User: The target is ribosome-binding factor A from a candidate division WOR-3 bacterium.

Target sequence: MKNRVKRVGELLKETIAEIILKEFDNPHLGLVTITAVEMTRDLKQATIFFTCYGNENKELTAKKILNNSKGYIKERLKNKIILKYMPELKFEIDETLKKQQRIDKLLKKLKADEGNNTGE

Starting binder sequence: SEEEEEREARRAVRKIVKVAKKNPKIKRRMLRLLERLEEGGFKDFKEANRLMKFVNEMGKENGLDEEVDDVFDFLEEHPIKALLEFMLELMRQ

The predicted pose of the binder on its target:
């Protein structure tokens, strides 16, 4: 089926978010948001993108914790959904919002400089 | 629709069961897995995943890849009980 990669990705996103929210008893992980899942076409690998409230050190710590917990998360998935293949999981920080914020700041700086140059 | 997707999945299950019943080892193993799942009211996803792993393996060996994919497509999006109960019913006939 042509949309299976997208469908399984959304299923993993929702289910992993639930596992992290309800079955990780860790306050720092309570600030984690799963934002996207990207799967290989063969459904054997999944990259789980997340954001974390806090500084860069907290993000890196969350990334390490989540990737060290892949075995636990896979076992919880087997109790909640049926998959033809249990994919290998990799957790990555979602940089999209940070990249957009950097672009916005640059645009504000350019507008402020432009206004100063024409403000005579 | 869900109803059309279930009809396709049930058609695939019929083909899978037909092949499974021709081989006594496959029939015995599939019945045992389905009956363990029935004991849990078809609610134990760990047992359901064990069943589907076996179904996938026998499907590869017996040219049923499309049928197995149709069953996985349904089970990934919909409640699992009705389709797996149907599979057990057919295996018992």
């Amino acid at each position: 089926m042509k949309n299976r990669v997208k469908r399984v990705g959304e299923l993993l996103k929702e289910t992993i978010a639930e596992i992290i929210l309800k079955e990780f008893d860790n306050p720092h992980l309570g600030l984690v948001t799963i934002t996207a899942v990207e799967m290989t076409r063969d459904l054997k690998q999944a990259t789980i993108f997340f954001t974390c409230y806090g500084n860069e050190n907290k993000e890196l710590t969350a990334k390490k914790i989540l990737n060290n917990s892949k075995g636990y998360i896979k076992e919880r998935l087997k109790n909640k959904i049926i998959l033809k293949y249990m994919p290998e999981l990799k957790f990555e920080i979602d940089e999209t919002l940070k990249k957009q914020q950097r672009i916005d700041k640059l645009l504000k700086k350019l507008k402020a400089d432009e206004g100063n140059n024409t403000g005579e | 629709s869900e109803e059309e997707e279930e009809r396709e999945a049930r058609r695939a299950v019929r083909k899978i069961v037909k092949v499974a019943k021709k081989n006594p080892k496959i029939k015995r193993r599939m019945l045992r897995l389905l009956e363990r799942l029935e004991e849990g009211g078809f609610k134990d996803f760990k047992e359901a995943n064990r069943l589907m792993k076996f179904v996938n393996e026998m499907g590869k060996e017996n040219g049923l890849d499309e049928e197995v994919d149709d069953v996985f497509d349904f089970l990934e999006e919909h409640p699992i009980k009705a389709l797996l109960e149907f599979m057990l019913e057919l295996m018992r006939q």

Model: All structures and binding outcomes discussed here are computed predictions, not measurements.

User: The first round combines F45->K, E76->Q, E77->N and I80->M. Does this variant bind better or worse than the starting design?

Model: Far worse, by prediction. In the starting design, binder F45 rests against target N79, K80, I81 and I82, and binder I80 also touches I82. Binder E76 forms salt bridges with target R4 and R7, and E77 with R7. The variant changes hydrophobic and charged contacts together and has no reliable modelled pose, so no single substitution can be blamed. The starting design remains the parent sequence.

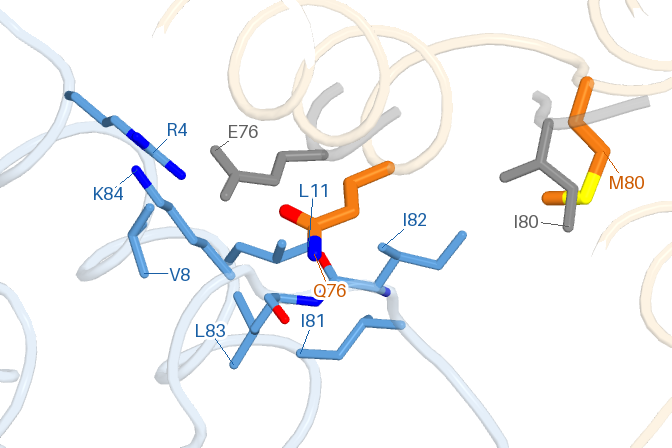
E76->Q and I80->M laid onto the starting pose near target R4, L11 and I82, with old side chains gray, new ones orange and target residues blue. Only one of the repeated predictions is pictured each time, with dashes for its possible hydrogen bonds; the text follows the consensus of the predictions, so the two can differ.

User: Is binding better after F45->Y, A48->P, N56->K and D73->S, or not?

Model: Not; it is predicted to be far worse, and the binder's placement becomes uncertain. Proline could distort helix 3 where A48 meets target I82. Lysine at 56 could repel target K84, and serine gives up D73's salt bridges to target R4 and R7. These possibilities can't be separated, and all four substitutions are dropped.

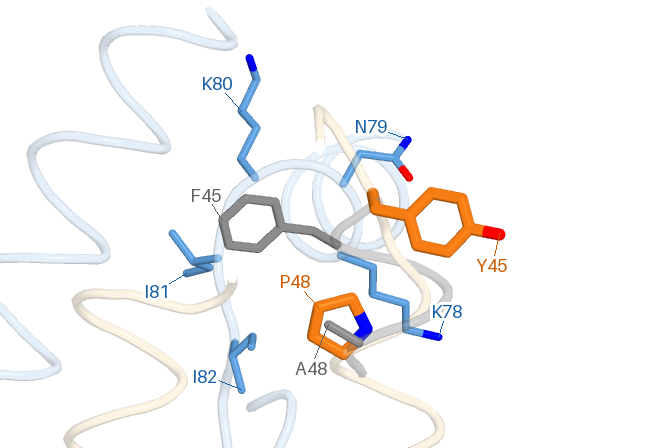
F45->Y and A48->P laid onto the starting pose, beside target K78 through I82.

User: Should H78->Y go into the parent sequence?

Model: It's optional, as predicted binding seems unaffected. Binder position 78 lies in a loop, and neither histidine nor tyrosine keeps a steady contact with the target. The parent sequence retains H78.

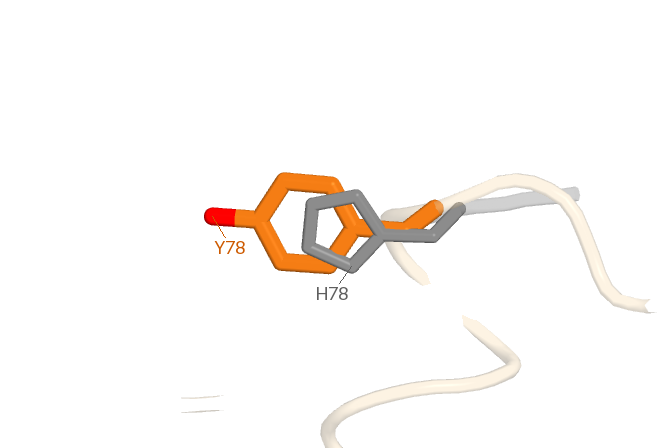
H78->Y, with no target residue close enough to be drawn.

User: Briefly: D69->T and binding?

Model: No appreciable predicted effect. D69, on binder helix 4, forms salt bridges with target R4 and K84. Threonine replaces them with a hydrogen bond to K84, and binder N56 loses its contact with that lysine. A negative charge seems dispensable here, though D69 stays.

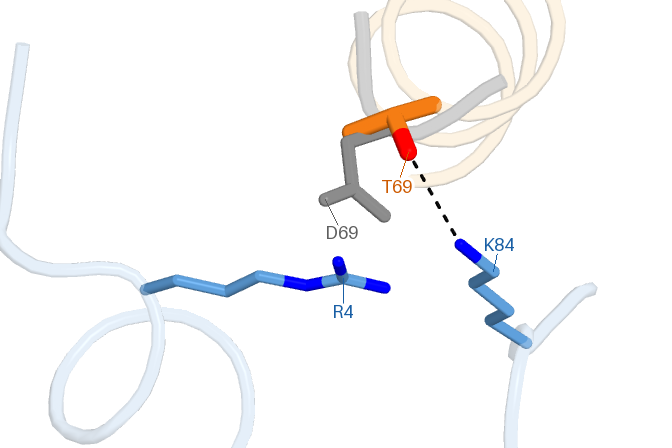
D69->T beside target R4 and K84.

User: Is the interaction likely to be reinforced by F45->M?

Model: No, it is predicted to be left much as is. Methionine covers the same target stretch as phenylalanine, N79 through I82, which suggests that a flexible hydrophobic chain can stand in for the ring. F45 is kept.

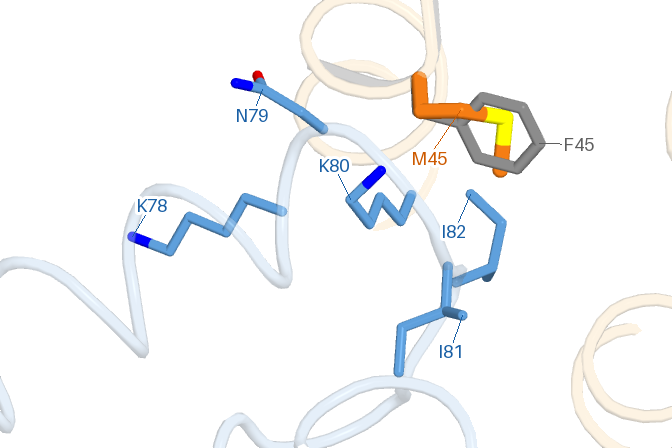
F45->M against target K78 through I82.

User: I'm considering a variant with N49->A, N56->F, D69->G and E77->K. Does it bind better or worse than the parent sequence?

Model: Far worse in the prediction, which yields no trustworthy complex. Binder N49 hydrogen-bonds to the backbone of target K78 and I81, something alanine's side chain cannot do. Lysine at 77 turns an attraction to target R7 into a likely repulsion, while the other substitutions alter the surroundings of target K84. Their shares of the loss are unknown, and none is kept.

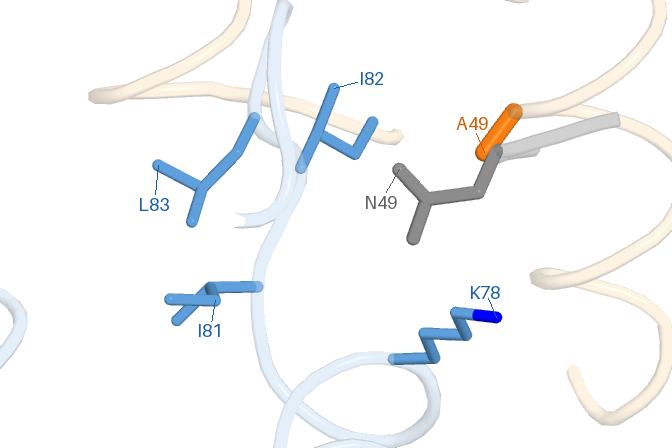
N49->A laid onto the parent pose, near target K78, I81, I82 and L83.

User: Is binding better after D73->A?

Model: Not better; predicted binding is about unchanged. D73 on helix 4 pairs with target R4 and R7, whereas alanine only grazes R4. Binder E76 also loses its salt bridge to R7. These charge pairs may contribute little overall, as is common where water competes for them. D73 stays.

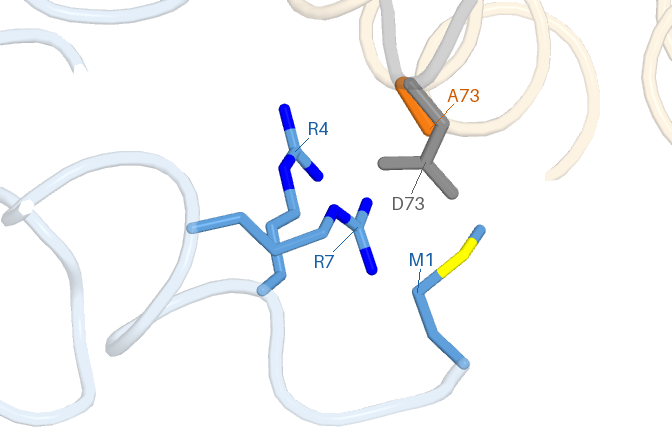
D73->A near target M1, R4 and R7.

User: Should R32->K, L33->E, K46->R and E77->Q go in together?

Model: Yes, they seem to boost predicted binding. K46, on binder helix 3, only brushes target K78 and N79. Arginine there forms a salt bridge with target E75 and hydrogen-bonds to its backbone and to N79. Q77 gives up the salt bridge to target R7 but still lies against it, and positions 32 and 33 on helix 2 make no steady target contact before or after.

Arginine's reach and multiple hydrogen-bond donors offer a plausible explanation, but its contribution isn't isolated. All four substitutions enter the parent sequence.

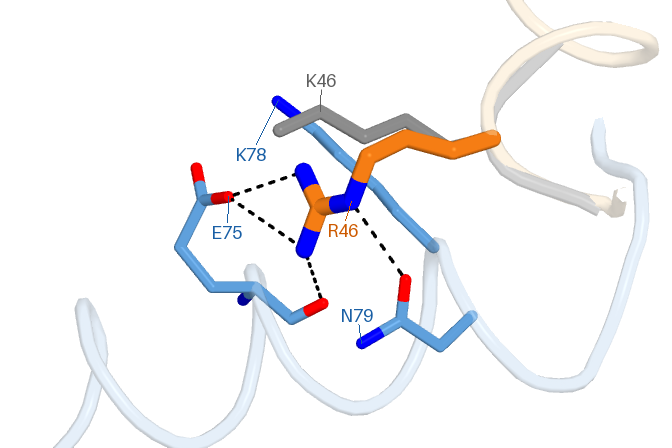
K46->R beside target E75, K78 and N79.

User: Briefly: E76->Q alone and binding?

Model: A large predicted improvement. E76 forms salt bridges with target R4 and R7 and touches L83. Glutamine instead hydrogen-bonds to R7, rests against L11 and hydrogen-bonds to the backbone of I82. Its neutral amide can donate a hydrogen bond, unlike a carboxylate, and probably sits more comfortably beside hydrophobic residues.

Nearby, binder N49 gains a hydrogen bond to the backbone of target L83, R46 settles against K78 and M52 against I82, while binder A48 and I80 ease away from I82. Q76 is carried forward. It was also in the first round's variant, a reminder that a combination can mask a useful substitution.

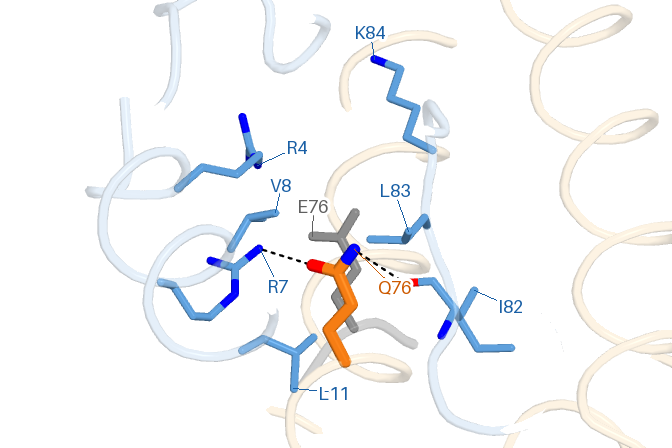
E76->Q among target R4, R7, L11, I82 and L83.

User: Is the interaction likely to be reinforced by F45->Y, A48->L, L75->E and Q76->E?

Model: No, it is predicted to be severely undermined, with no dependable pose. Q76->E reverses the substitution that has just helped. L75->E puts a charge where leucine meets hydrophobic target I82, and leucine at 48 might crowd the same residue. The reversal probably contributes, but the blame can't be divided. The parent sequence is unchanged.

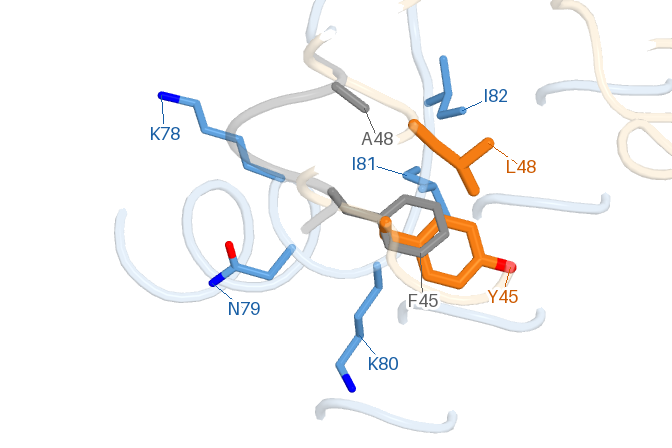
F45->Y and A48->L near target K78 through I82.

User: Would an F45->V variant bind better or worse than the parent sequence?

Model: Neither; the prediction is about the same. Valine still meets target N79, K80 and I81 but falls short of I82. Binder M52 also loses touch with I82, while Q76 moves against it. Position 45 apparently tolerates a much smaller hydrophobic side chain, though F45 remains.

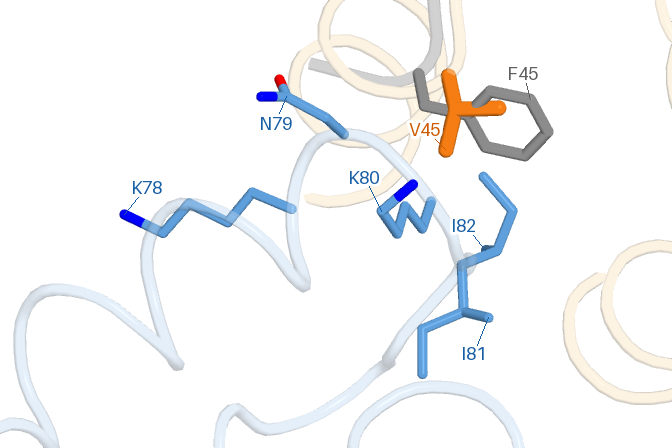
F45->V beside target K78 through I82.

User: Is binding better after N49->M, or not?

Model: Not; it is predicted to be far worse. From helix 3, N49 hydrogen-bonds to the backbone of target K78, I81 and L83 and lies against I82. With methionine, no convincing binding arrangement emerges. Methionine cannot reproduce that network, so the asparagine amide probably anchors the target loop. This time the loss traces to a single position, and N49 stays.

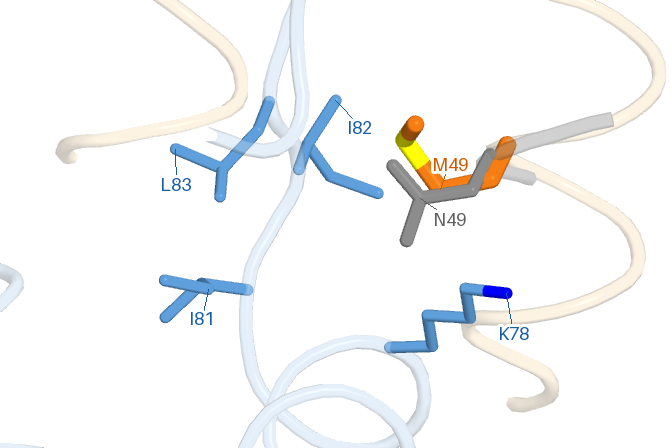
N49->M near target K78, I81, I82 and L83.

User: Should F45->L, R46->K, D69->K and F72->I go into the parent sequence?

Model: No, they seem to undermine predicted binding badly, and the pose shifts. Lysine at 46 loses arginine's bonds to target E75, and lysine at 69 brings positive charge close to target R4 and K84. L45 keeps only target N79 and K80, I72 keeps only K84, and binder M52 leaves I82. The lost E75 bonds and the repulsion are plausible causes, but neither is tested alone. None of these substitutions is kept.

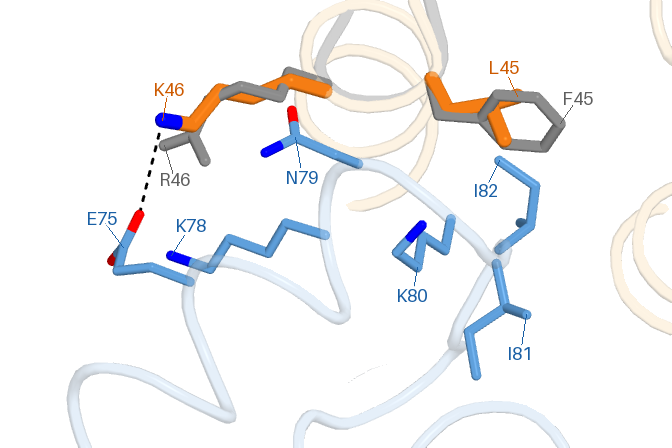
F45->L and R46->K near target E75 and K78 through I82.

User: Briefly: F72->V and binding?

Model: It improves predicted binding. F72, on helix 4, lies against target I82, L83 and K84, whereas valine touches only K84. Binder K60 gains a contact with target Y85, while binder D70 and D73 lose salt bridges to target K2. The contacts don't clearly explain the gain; perhaps removing the ring lets the loop settle more comfortably. V72 joins the parent sequence.

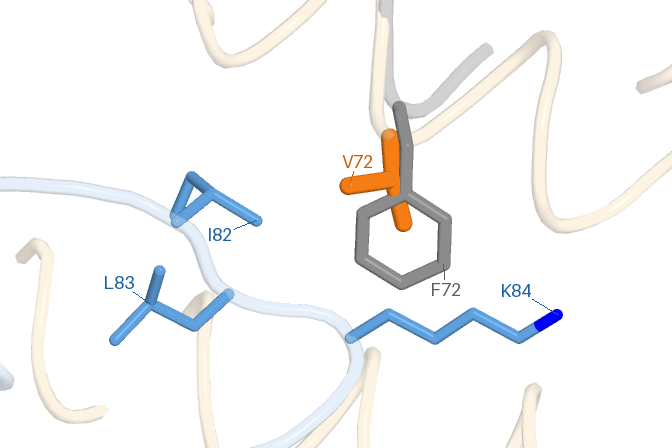
F72->V beside target I82, L83 and K84.

User: Is the interaction likely to be reinforced by A48->G?

Model: No, it is expected to stay much as is. Alanine and glycine at this helix 3 position both make only glancing contact with target I82, so the methyl group seems to add little. A48 is retained.

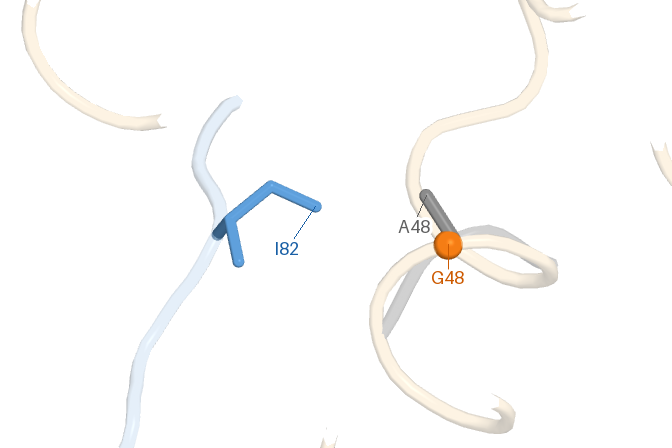
A48->G near target I82.

User: I'm deciding whether to order the Q77->W variant. Does it bind better or worse than the parent sequence?

Model: Worse; predicted binding drops. Tryptophan keeps glutamine's contact with target R7 and also reaches L11. However, R7 loses its hydrogen bond to binder Q76 and its salt bridge to D73, and pairs with binder E5. The bulky ring may push that arginine out of a favorable arrangement, outweighing the added hydrophobic contact. Q77 stays.

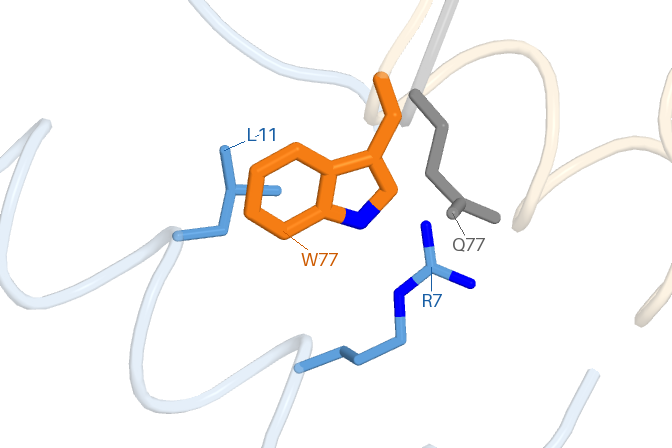
Q77->W beside target R7 and L11.

User: Is binding better after F45->Y alone?

Model: Not better; it is predicted to be about unchanged. Tyrosine covers target N79 through I82 as phenylalanine does, with no evident gain from its hydroxyl. This suggests that the earlier combinations containing Y45 suffered mainly from their other substitutions. F45 is kept.

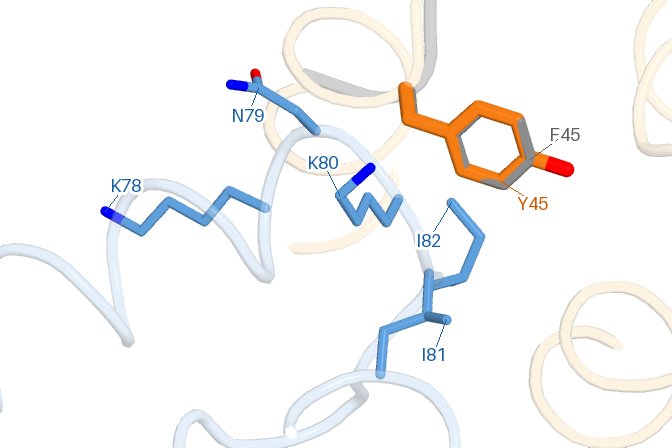
F45->Y against target K78 through I82.

User: Should Q76->S go into the parent sequence?

Model: No, it seems to weaken predicted binding. Serine preserves the hydrogen bond to target R7 but loses the contact with L11 and the hydrogen bond to the I82 backbone. A new contact between binder V72 and target L83 doesn't compensate. Being neutral and polar is apparently not enough here, and glutamine's reach seems to matter too. Q76 stays.

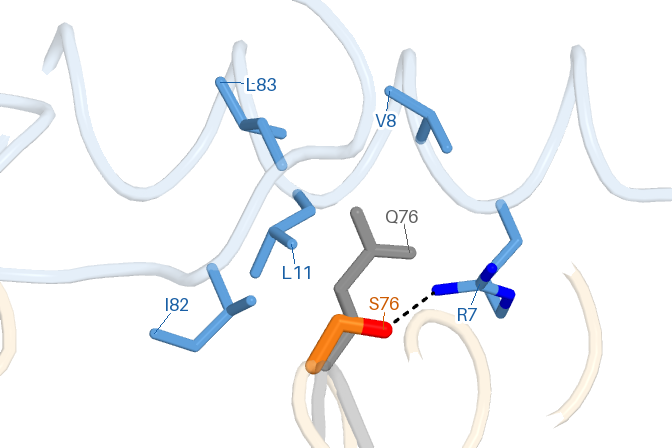
Q76->S among target R7, V8, L11, I82 and L83.

User: Which design comes out best overall?

Model: The one carrying R32->K, L33->E, K46->R, F72->V, E76->Q and E77->Q. It is predicted to bind far better than the starting design, with a confidently modelled interface.

Final binder sequence: SEEEEEREARRAVRKIVKVAKKNPKIKRRMLKELERLEEGGFKDFREANRLMKFVNEMGKENGLDEEVDDVVDFLQQHPIKALLEFMLELMRQ

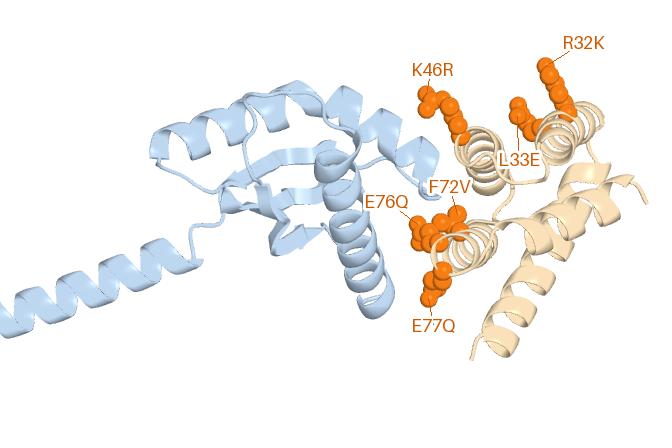
The whole final complex, with the target pale blue, the binder pale orange and side chains that differ from the start shown as orange spheres.

User: What does this target want from a binder?

Model: The predictions favor amide side chains that hydrogen-bond to the backbone in and beside the target's I81 to Y85 loop. Binder N49 on helix 3 reaches target K78, I81 and L83, while Q76 on helix 4 links target I82 with R7 and L11. These positions have the clearest support from single substitutions.

Around them, the favored design places hydrophobic M52 and L75 against target I82, and a compact valine at 72 against target K84. Arginine at 46 pairs with target E75, though its benefit is seen only in combination. Position 45 accepts phenylalanine, tyrosine, methionine or valine. Despite the target's many positive charges, binder D69 and D73 can each be made neutral with little predicted cost.

The predictions argue against replacing the amide at 49 with a hydrophobic chain, making 76 acidic or short, and putting bulky rings at 72 or 77. On the weaker evidence of combined substitutions, they also discourage proline in helix 3, a charge at 75, and lysines facing target R4, R7 or K84.